Side-chain edits in a nanobody directed at a Cuscuta ACB domain-containing protein

A phenylalanine projecting from a loop, between an isoleucine and a nearby methionine, marks this site on the ACB domain-containing protein of Cuscuta sect. Cleistogrammica. The binder is a 125-residue nanobody. All structures and outcomes here come from computation, and none was measured experimentally.

Target sequence, possibly a single domain of the protein: MGLKEEFEEHAAKAKLLPESTPNEDQLILYGLYKQATVGKVNTDRPGIFSMKERAKWDAWKAVEGKTKDEAMNDYITKVKALHETATSS

Starting nanobody sequence: DVQLVESGGGLVNPGGSLRLSCAASGRPFSRRAYGWFRQAPGKEREFVVAISPDGEKEDAVSLEGRFTISRDNAKNTVYLQINSLRPEDTAVYYCASQVFRGINSDDPDDDIIYWGQGTLVTVSS

The predicted pose of the binder on its target:
Amino acid sequence: MGLKEEFEEHAAKAKLLPESTPNEDQLILYGLYKQATVGKVNTDRPGIFSMKERAKWDAWKAVEGKTKDEAMNDYITKVKALHETATSS
Amino acid sequence: DVQLVESGGGLVNPGGSLRLSCAASGRPFSRRAYGWFRQAPGKEREFVVAISPDGEKEDAVSLEGRFTISRDNAKNTVYLQINSLRPEDTAVYYCASQVFRGINSDDPDDDIIYWGQGTLVTVSS
Repeated sequence: MGLKEEFEEHAAKAKLLPESTPNEDQLILYGLYKQATVGKVNTDRPGIFSMKERAKWDAWKAVEGKTKDEAMNDYITKVKALHETATSS
Repeated sequence: DVQLVESGGGLVNPGGSLRLSCAASGRPFSRRAYGWFRQAPGKEREFVVAISPDGEKEDAVSLEGRFTISRDNAKNTVYLQINSLRPEDTAVYYCASQVFRGINSDDPDDDIIYWGQGTLVTVSS
């Protein structure tokens, strides 16, 4: 299975993560997903009174130094780790 | 739940200065963004300044740096310093607050802005 196919598989699996998944981890996944699919941030940073969009943008900005392939690999690794935590009791 | 109470408005001469206060209730104060908006008679409410939870500041470029926001976490109070007042600054000034609840929240109240009742600033002509 190729990298892009594995990435897409794990993007689908990420939707199955529980709602209790920490917000910080969900933002990390969001940023890596954007870096993997779009590349570097290409919009201006949202204003202070758009806190949700600003947090999402900052998460994307934080990973702009990664190549798309690096972001795909990191995304896959993170999704696997979060599912492993979610299945532990 | 946040309640915001502004104070410090009044009548001032052109070129003067004024400091507005906004007492915030509801925890946690330090995790919220705060800002000031104003509404002049017959105009829409407009953004003036904001301060992020970590102290980053943003201002409306058209106001040329005359408006400065600060926060005192120990007193749960936000301030607006207004310098070089002009007659066109006459408005009701509103304190505002926002909190981020989560990236995947389905809460319809996500990114709700909470407003105070406002304090009137009048700059004599």

Numbering is sequential along each chain and follows no antibody scheme. Initially, the nanobody's CDR1, CDR2, CDR3 and framework surround target I48, F49 and M51, while CDR3 also reaches the helical residues N23, Q26, L27, Y30, K52, A55 and K56. Edits are always in the nanobody, and each design is built from and compared with the best so far, called the parent.

Design 1 carries E58I+S97I+Q98G+I103R, under which predicted binding is greatly impaired. In the parent, E58 and Q98 hydrogen-bond to the backbone of the target loop, and I103 rests against target Q26, L27, Y30 and K56. The variant cannot be placed reliably. Removing polar anchors and putting a positive charge beside target K56 are both plausible causes.

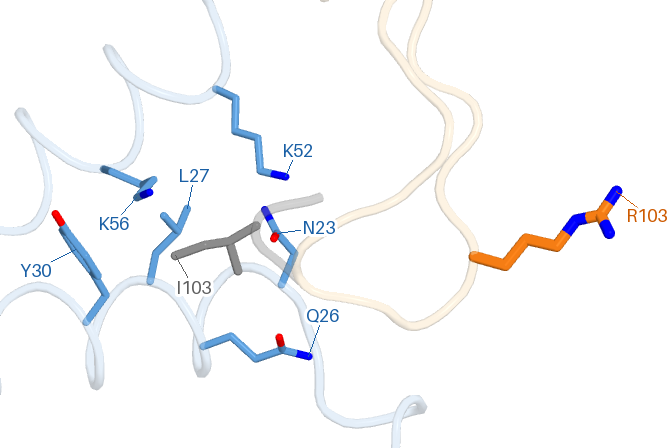
I103R, overlaid on the parent's pose near target L27, Y30 and K56, with the old side chain gray, the new one orange and target residues blue. Dashes in these pictures mark polar contacts in a single prediction; the description keeps to bonds found in a majority of the models.

Design 2, the Y34L+D106T variant, is predicted to bind better and becomes the parent. CDR1 position 34 only grazes target F49 before and after. In CDR3, D106 lies near target E19, whereas neutral T106 has no stable contact. Relief of like-charge repulsion may explain the gain, although the edits are not tested separately.

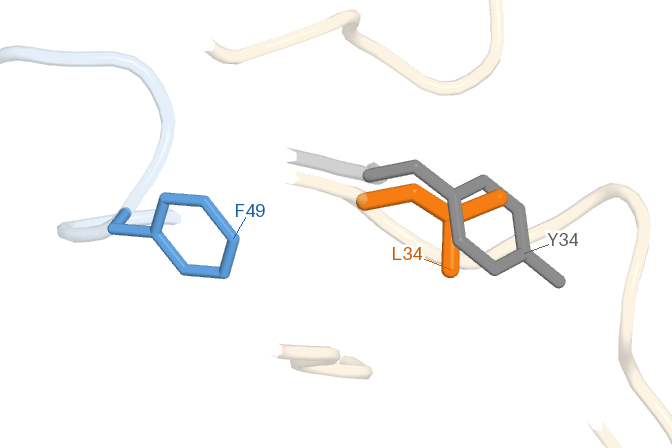
Y34L beside target F49.

Design 3 introduces L34F+P53D+V99Y+I103M, and predicted affinity worsens. CDR2 residue P53 sits against target M51, a contact that charged D53 largely gives up. M103 loses target Y30 and a backbone hydrogen bond to target K52, while positions 34 and 99 stay marginal. Poorer nonpolar contact may contribute.

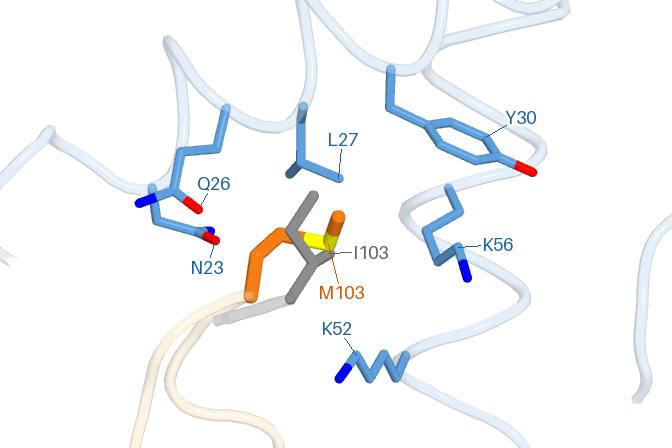
I103M among target Q26, L27, Y30 and K56.

With G35A+G102D, design 4, predicted binding weakens. A35 in CDR1 now contacts target F49, and D102 in CDR3 gains a backbone hydrogen bond to target K52, although nanobody A50 loses F49. The mostly added contacts do not explain the decline; either glycine may permit a backbone shape that its replacement strains.

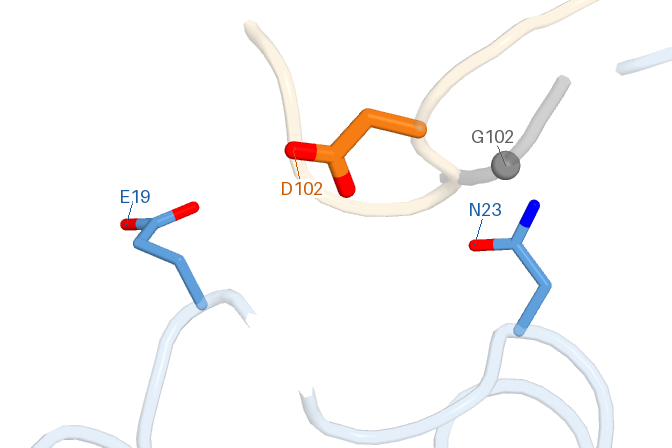
G102D near target E19 and N23.

Design 5 carries Q98L+F100R+N104G+I113E, all in CDR3, and predicted binding is severely impaired. No trustworthy pose emerges. The edits remove side chains that hydrogen-bond to the target loop and Q26. They also put charges where F100 covers target M51, K52 and A55 and where I113 meets target F49, surfaces likely to prefer nonpolar partners.

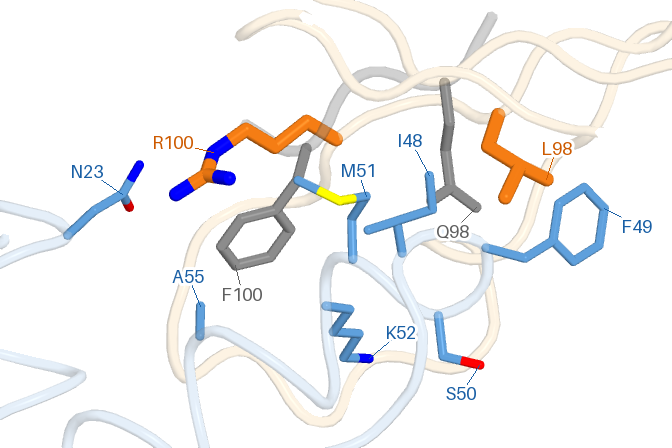
F100R and Q98L near target F49, M51, K52 and A55.

Design 6, the A50Q+Q98F+N104T+T106I variant, is expected to bind far worse, and its placement is uncertain. In the parent, the small CDR2 residue A50 fits against target I48 and F49. Glutamine may crowd that space, and phenylalanine at 98 cannot supply the side-chain hydrogen bonds that Q98 offers the same loop.

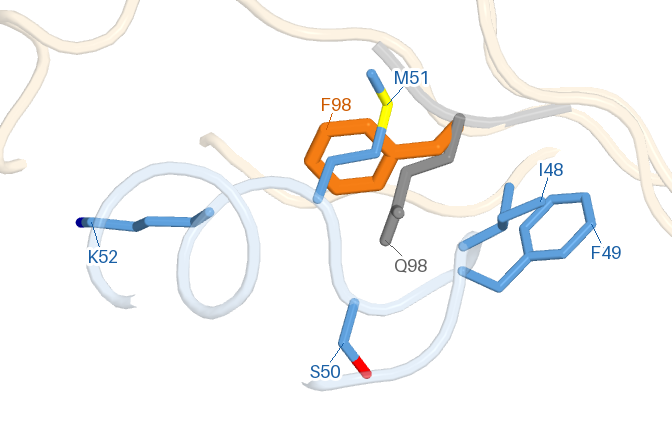
Q98F, overlaid on the parent's pose near target F49 and M51.

Design 7 introduces Q98N+R101L+I103L+N104R; predicted affinity improves, and it becomes the parent. The shorter N98 keeps the hydrogen bond to the target F49 backbone but releases M51. L103 retains target Q26, L27 and K56 while losing Y30 and its backbone hydrogen bonds, and position 101 stays peripheral. R104 trades a hydrogen bond to target Q26 for one to the L17 backbone, still lying along Q26. Arginine's reach may supply a useful anchor, but the credit belongs to the set.

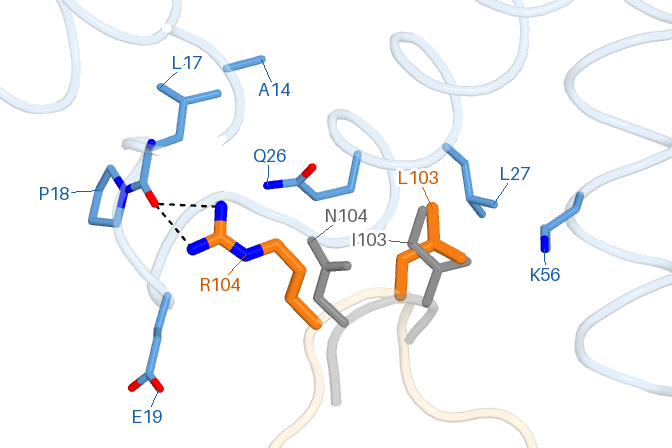
I103L and N104R near target L17, E19, Q26 and L27.

With R31Y+F100L, design 8, predicted binding weakens sharply. CDR1 position 31 remains at the fringe of target M51. F100 spans target L27, M51, K52 and A55, whereas L100 keeps only K52, and nanobody R104 loses its bond to target L17. Leucine appears too small to stand in for the ring.

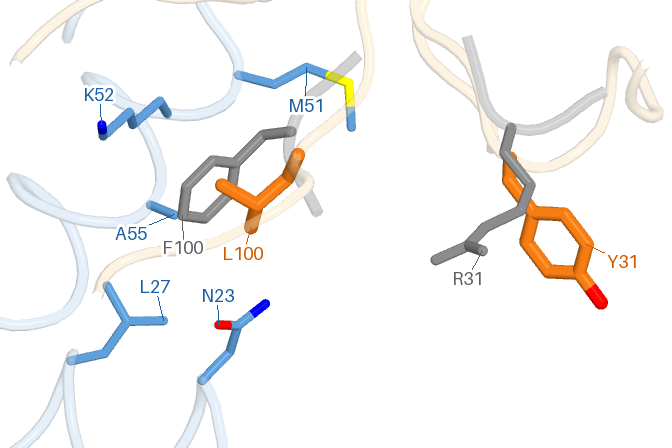
F100L and R31Y near target L27, M51, K52 and A55.

Design 9 carries P28L+K57T+V99L+D111G, under which predicted binding is improved, making it the parent. Position 28 stays off the target, and positions 57 and 99 only brush target I48 and M51, respectively. G111 gives up the salt bridge from D111 to target K52. The contacts do not account for the gain, but that bridge is evidently dispensable here.

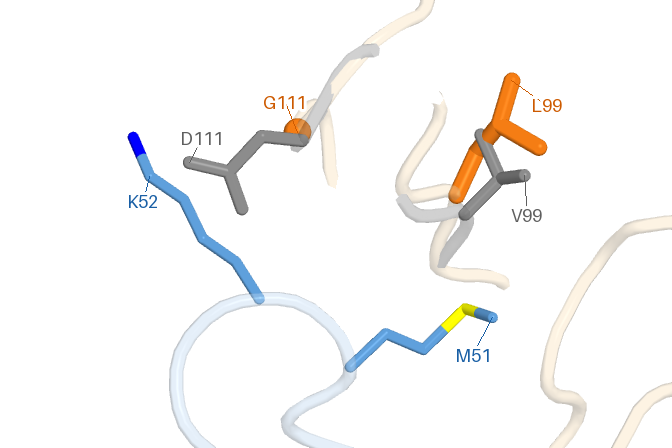
D111G and V99L near target M51 and K52.

Design 10, the N98Q+L103I variant, restores two starting residues and is predicted to bind worse. Q98 moves the hydrogen bond from the target F49 backbone to that of M51, and nanobody A33 loses F49. In the parent, L103 now bonds through its backbone to target N23 and lies against K52; I103 swaps the latter contact for a backbone bond. At least one of the parent's two residues seems to fit better.

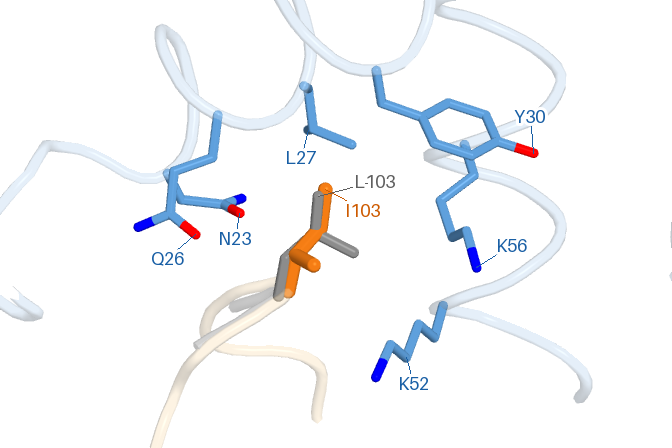
L103I among target N23, Q26, L27, K52 and K56.

Design 11 introduces F100Y+L103I, and predicted affinity worsens. Y100 keeps target M51, K52 and A55 and adds a hydrogen bond to N23, while I103 exchanges target K52 for Y30. The extra bond brings no net benefit, and the cost could lie with either the hydroxyl or the branched isoleucine.

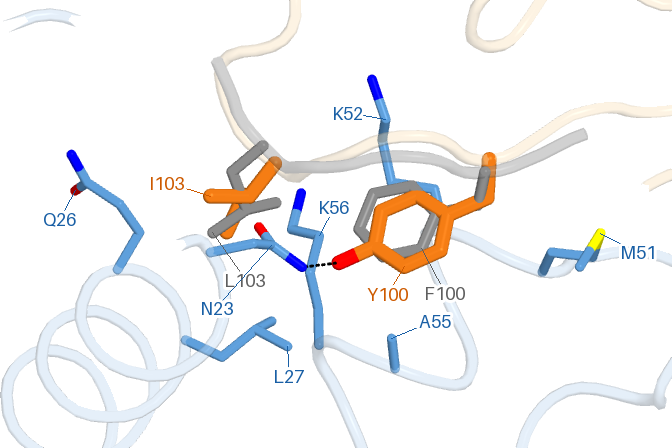
L103I and F100Y near target N23, L27, M51 and K52.

With A50M+T57D, design 12, predicted binding weakens greatly, and the complex is not modelled with confidence. T57 is only at the edge of target I48, but A50 directly abuts I48 and F49. As with glutamine earlier, a long side chain at 50 may leave the target loop too little room.

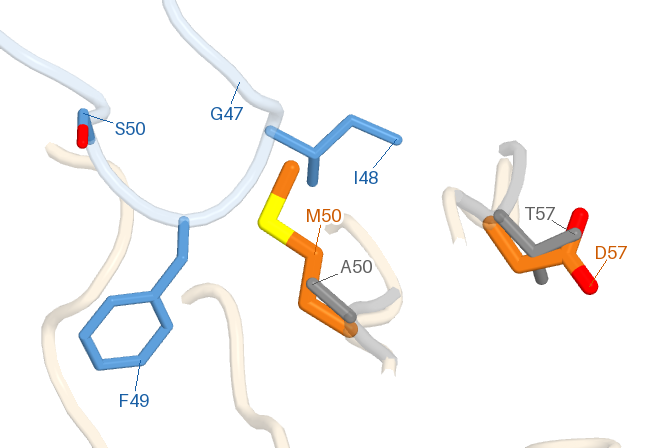
A50M and T57D, overlaid on the parent's pose near target I48 and F49.

Design 13 carries L34Y+N98Q+L103I+R104Y, and predicted binding is strongly impaired. Positions 98 and 103 shift much as in design 10, and position 34 remains marginal. Y104 keeps target Q26 but loses the parent arginine's bond to the L17 backbone and its contact with E19, which may deepen the decline.

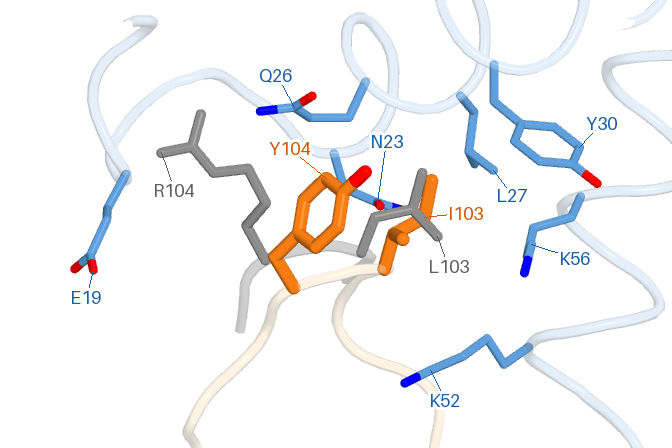
L103I and R104Y near target E19, Q26 and L27.

Design 14, the A50I+I51W variant, is expected to bind far worse and yields no dependable pose. Both CDR2 edits add bulk, at a position facing target I48 and F49 and at a neighbor that only skims I48. Crowding again seems likely, though tryptophan could also disturb the nanobody's fold.

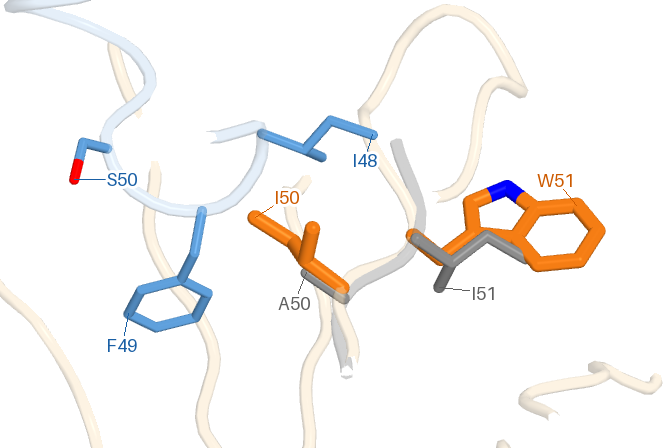
A50I and I51W, overlaid on the parent's pose near target I48 and F49.

Design 15 introduces G35I+N98T, and predicted affinity worsens. I35 gains contact with target F49, but T98 loses both its contact and its backbone-directed hydrogen bond there, touching target M51 instead. New salt bridges from nanobody E56 and E58 to target R45 and R54 do not compensate, suggesting that the fit around F49 matters more.

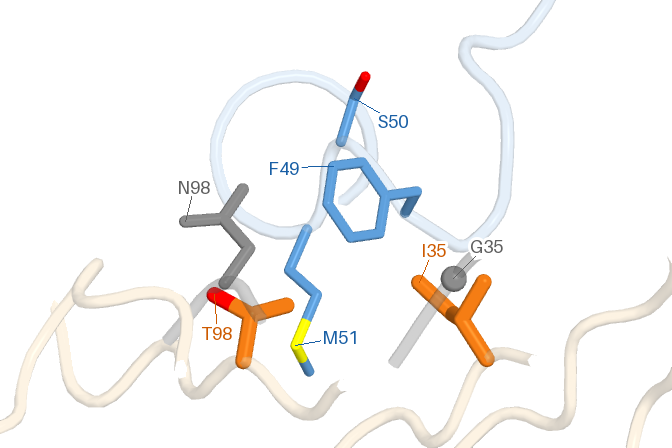
N98T and G35I near target F49 and M51.

With A33I+L101Q+R104E+T106K, design 16, predicted binding weakens sharply. I33 keeps target F49 and M51, but nanobody P53 loses M51, and Q101 has no lasting contact. K106 forms a salt bridge with target E19, yet E104 loses target L17 and E19. An acid probably suits this spot poorly, given the backbone carbonyls and glutamate nearby.

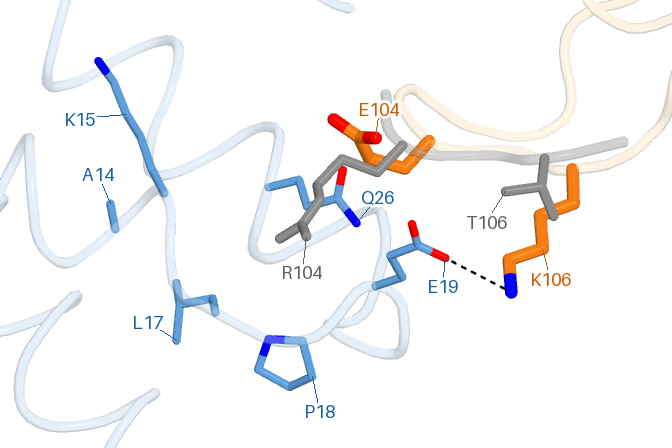
R104E and T106K near target L17, E19 and Q26.

Design 17 carries S52A+N98L, under which predicted binding is greatly impaired. A52 in CDR2 makes closer contact with target I48, and L98 touches target F49 and M51. However, the hydrogen bond to the F49 backbone disappears, as does nanobody A33's contact with F49. Nonpolar contact seemingly cannot replace the amide.

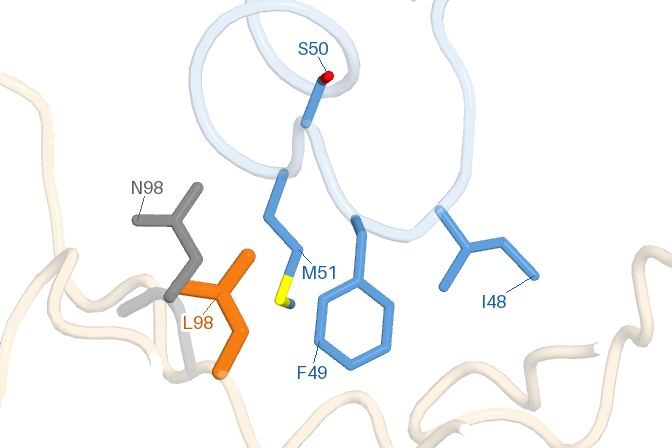
N98L near target F49 and M51.

Design 18, the L34Y+L103I+R104Y+I112K variant, is predicted to bind worse. Position 34 stays marginal and 112 stays off the target, while I103 trades target K52 for Y30. Y104 again loses target L17 and E19. The decline is smaller than in design 13, which fits a benefit from keeping N98, although I112K confounds the comparison.

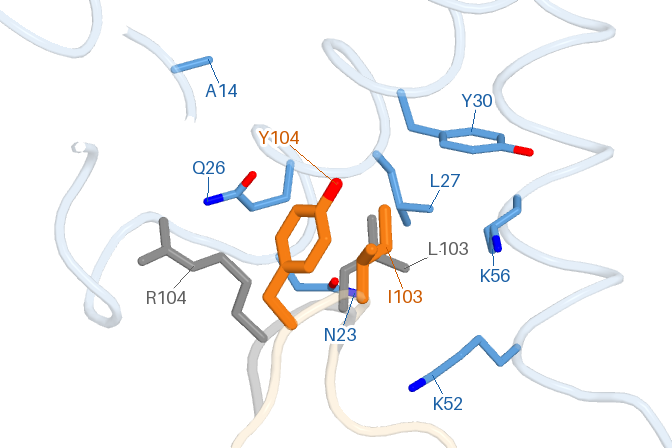
L103I and R104Y near target Q26, L27 and Y30.

The best design overall is design 9, which carries P28L+Y34L+K57T+Q98N+V99L+R101L+I103L+N104R+D106T+D111G. It has a confidently modelled interface and is predicted to bind far better than the start.

Final nanobody sequence: DVQLVESGGGLVNPGGSLRLSCAASGRLFSRRALGWFRQAPGKEREFVVAISPDGETEDAVSLEGRFTISRDNAKNTVYLQINSLRPEDTAVYYCASNLFLGLRSTDPDDGIIYWGQGTLVTVSS

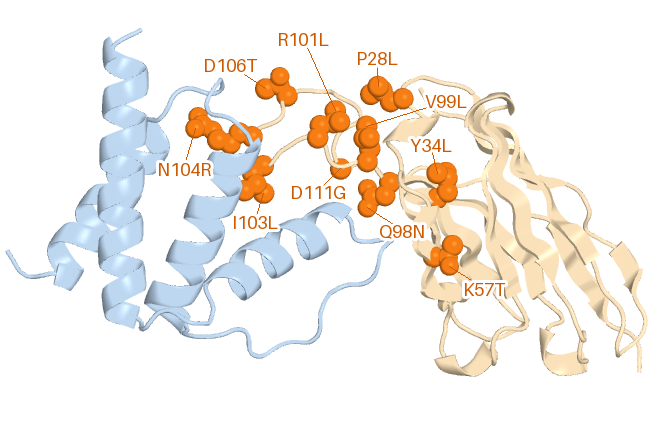
The final complex, with the target pale blue, the nanobody pale orange and side chains that differ from the start as orange spheres.

The predictions favor a close, largely nonpolar enclosure of target F49 by nanobody A33, F37, A50, A96 and I113, with a short amide, N98, bonding to its backbone. Nanobody P53 covers target M51, E58 bonds to the target I48 backbone, and E56 pairs with target R54. On the helical surface, the favored side chains are phenylalanine at 100 over target M51, K52 and A55, and leucine at 103 against target Q26, L27 and K56. Arginine at 104 reaches target L17 and E19, with a neutral residue at 106 nearby.

The predictions disfavor bulk at 50, replacement of the glycine at 35, nonpolar residues at 98, loss of the ring at 100 and acids near target E19. Added salt bridges or hydrogen bonds do not by themselves ensure better predicted binding. Because every design combines edits, these preferences remain inferences, best supported where several variants agree.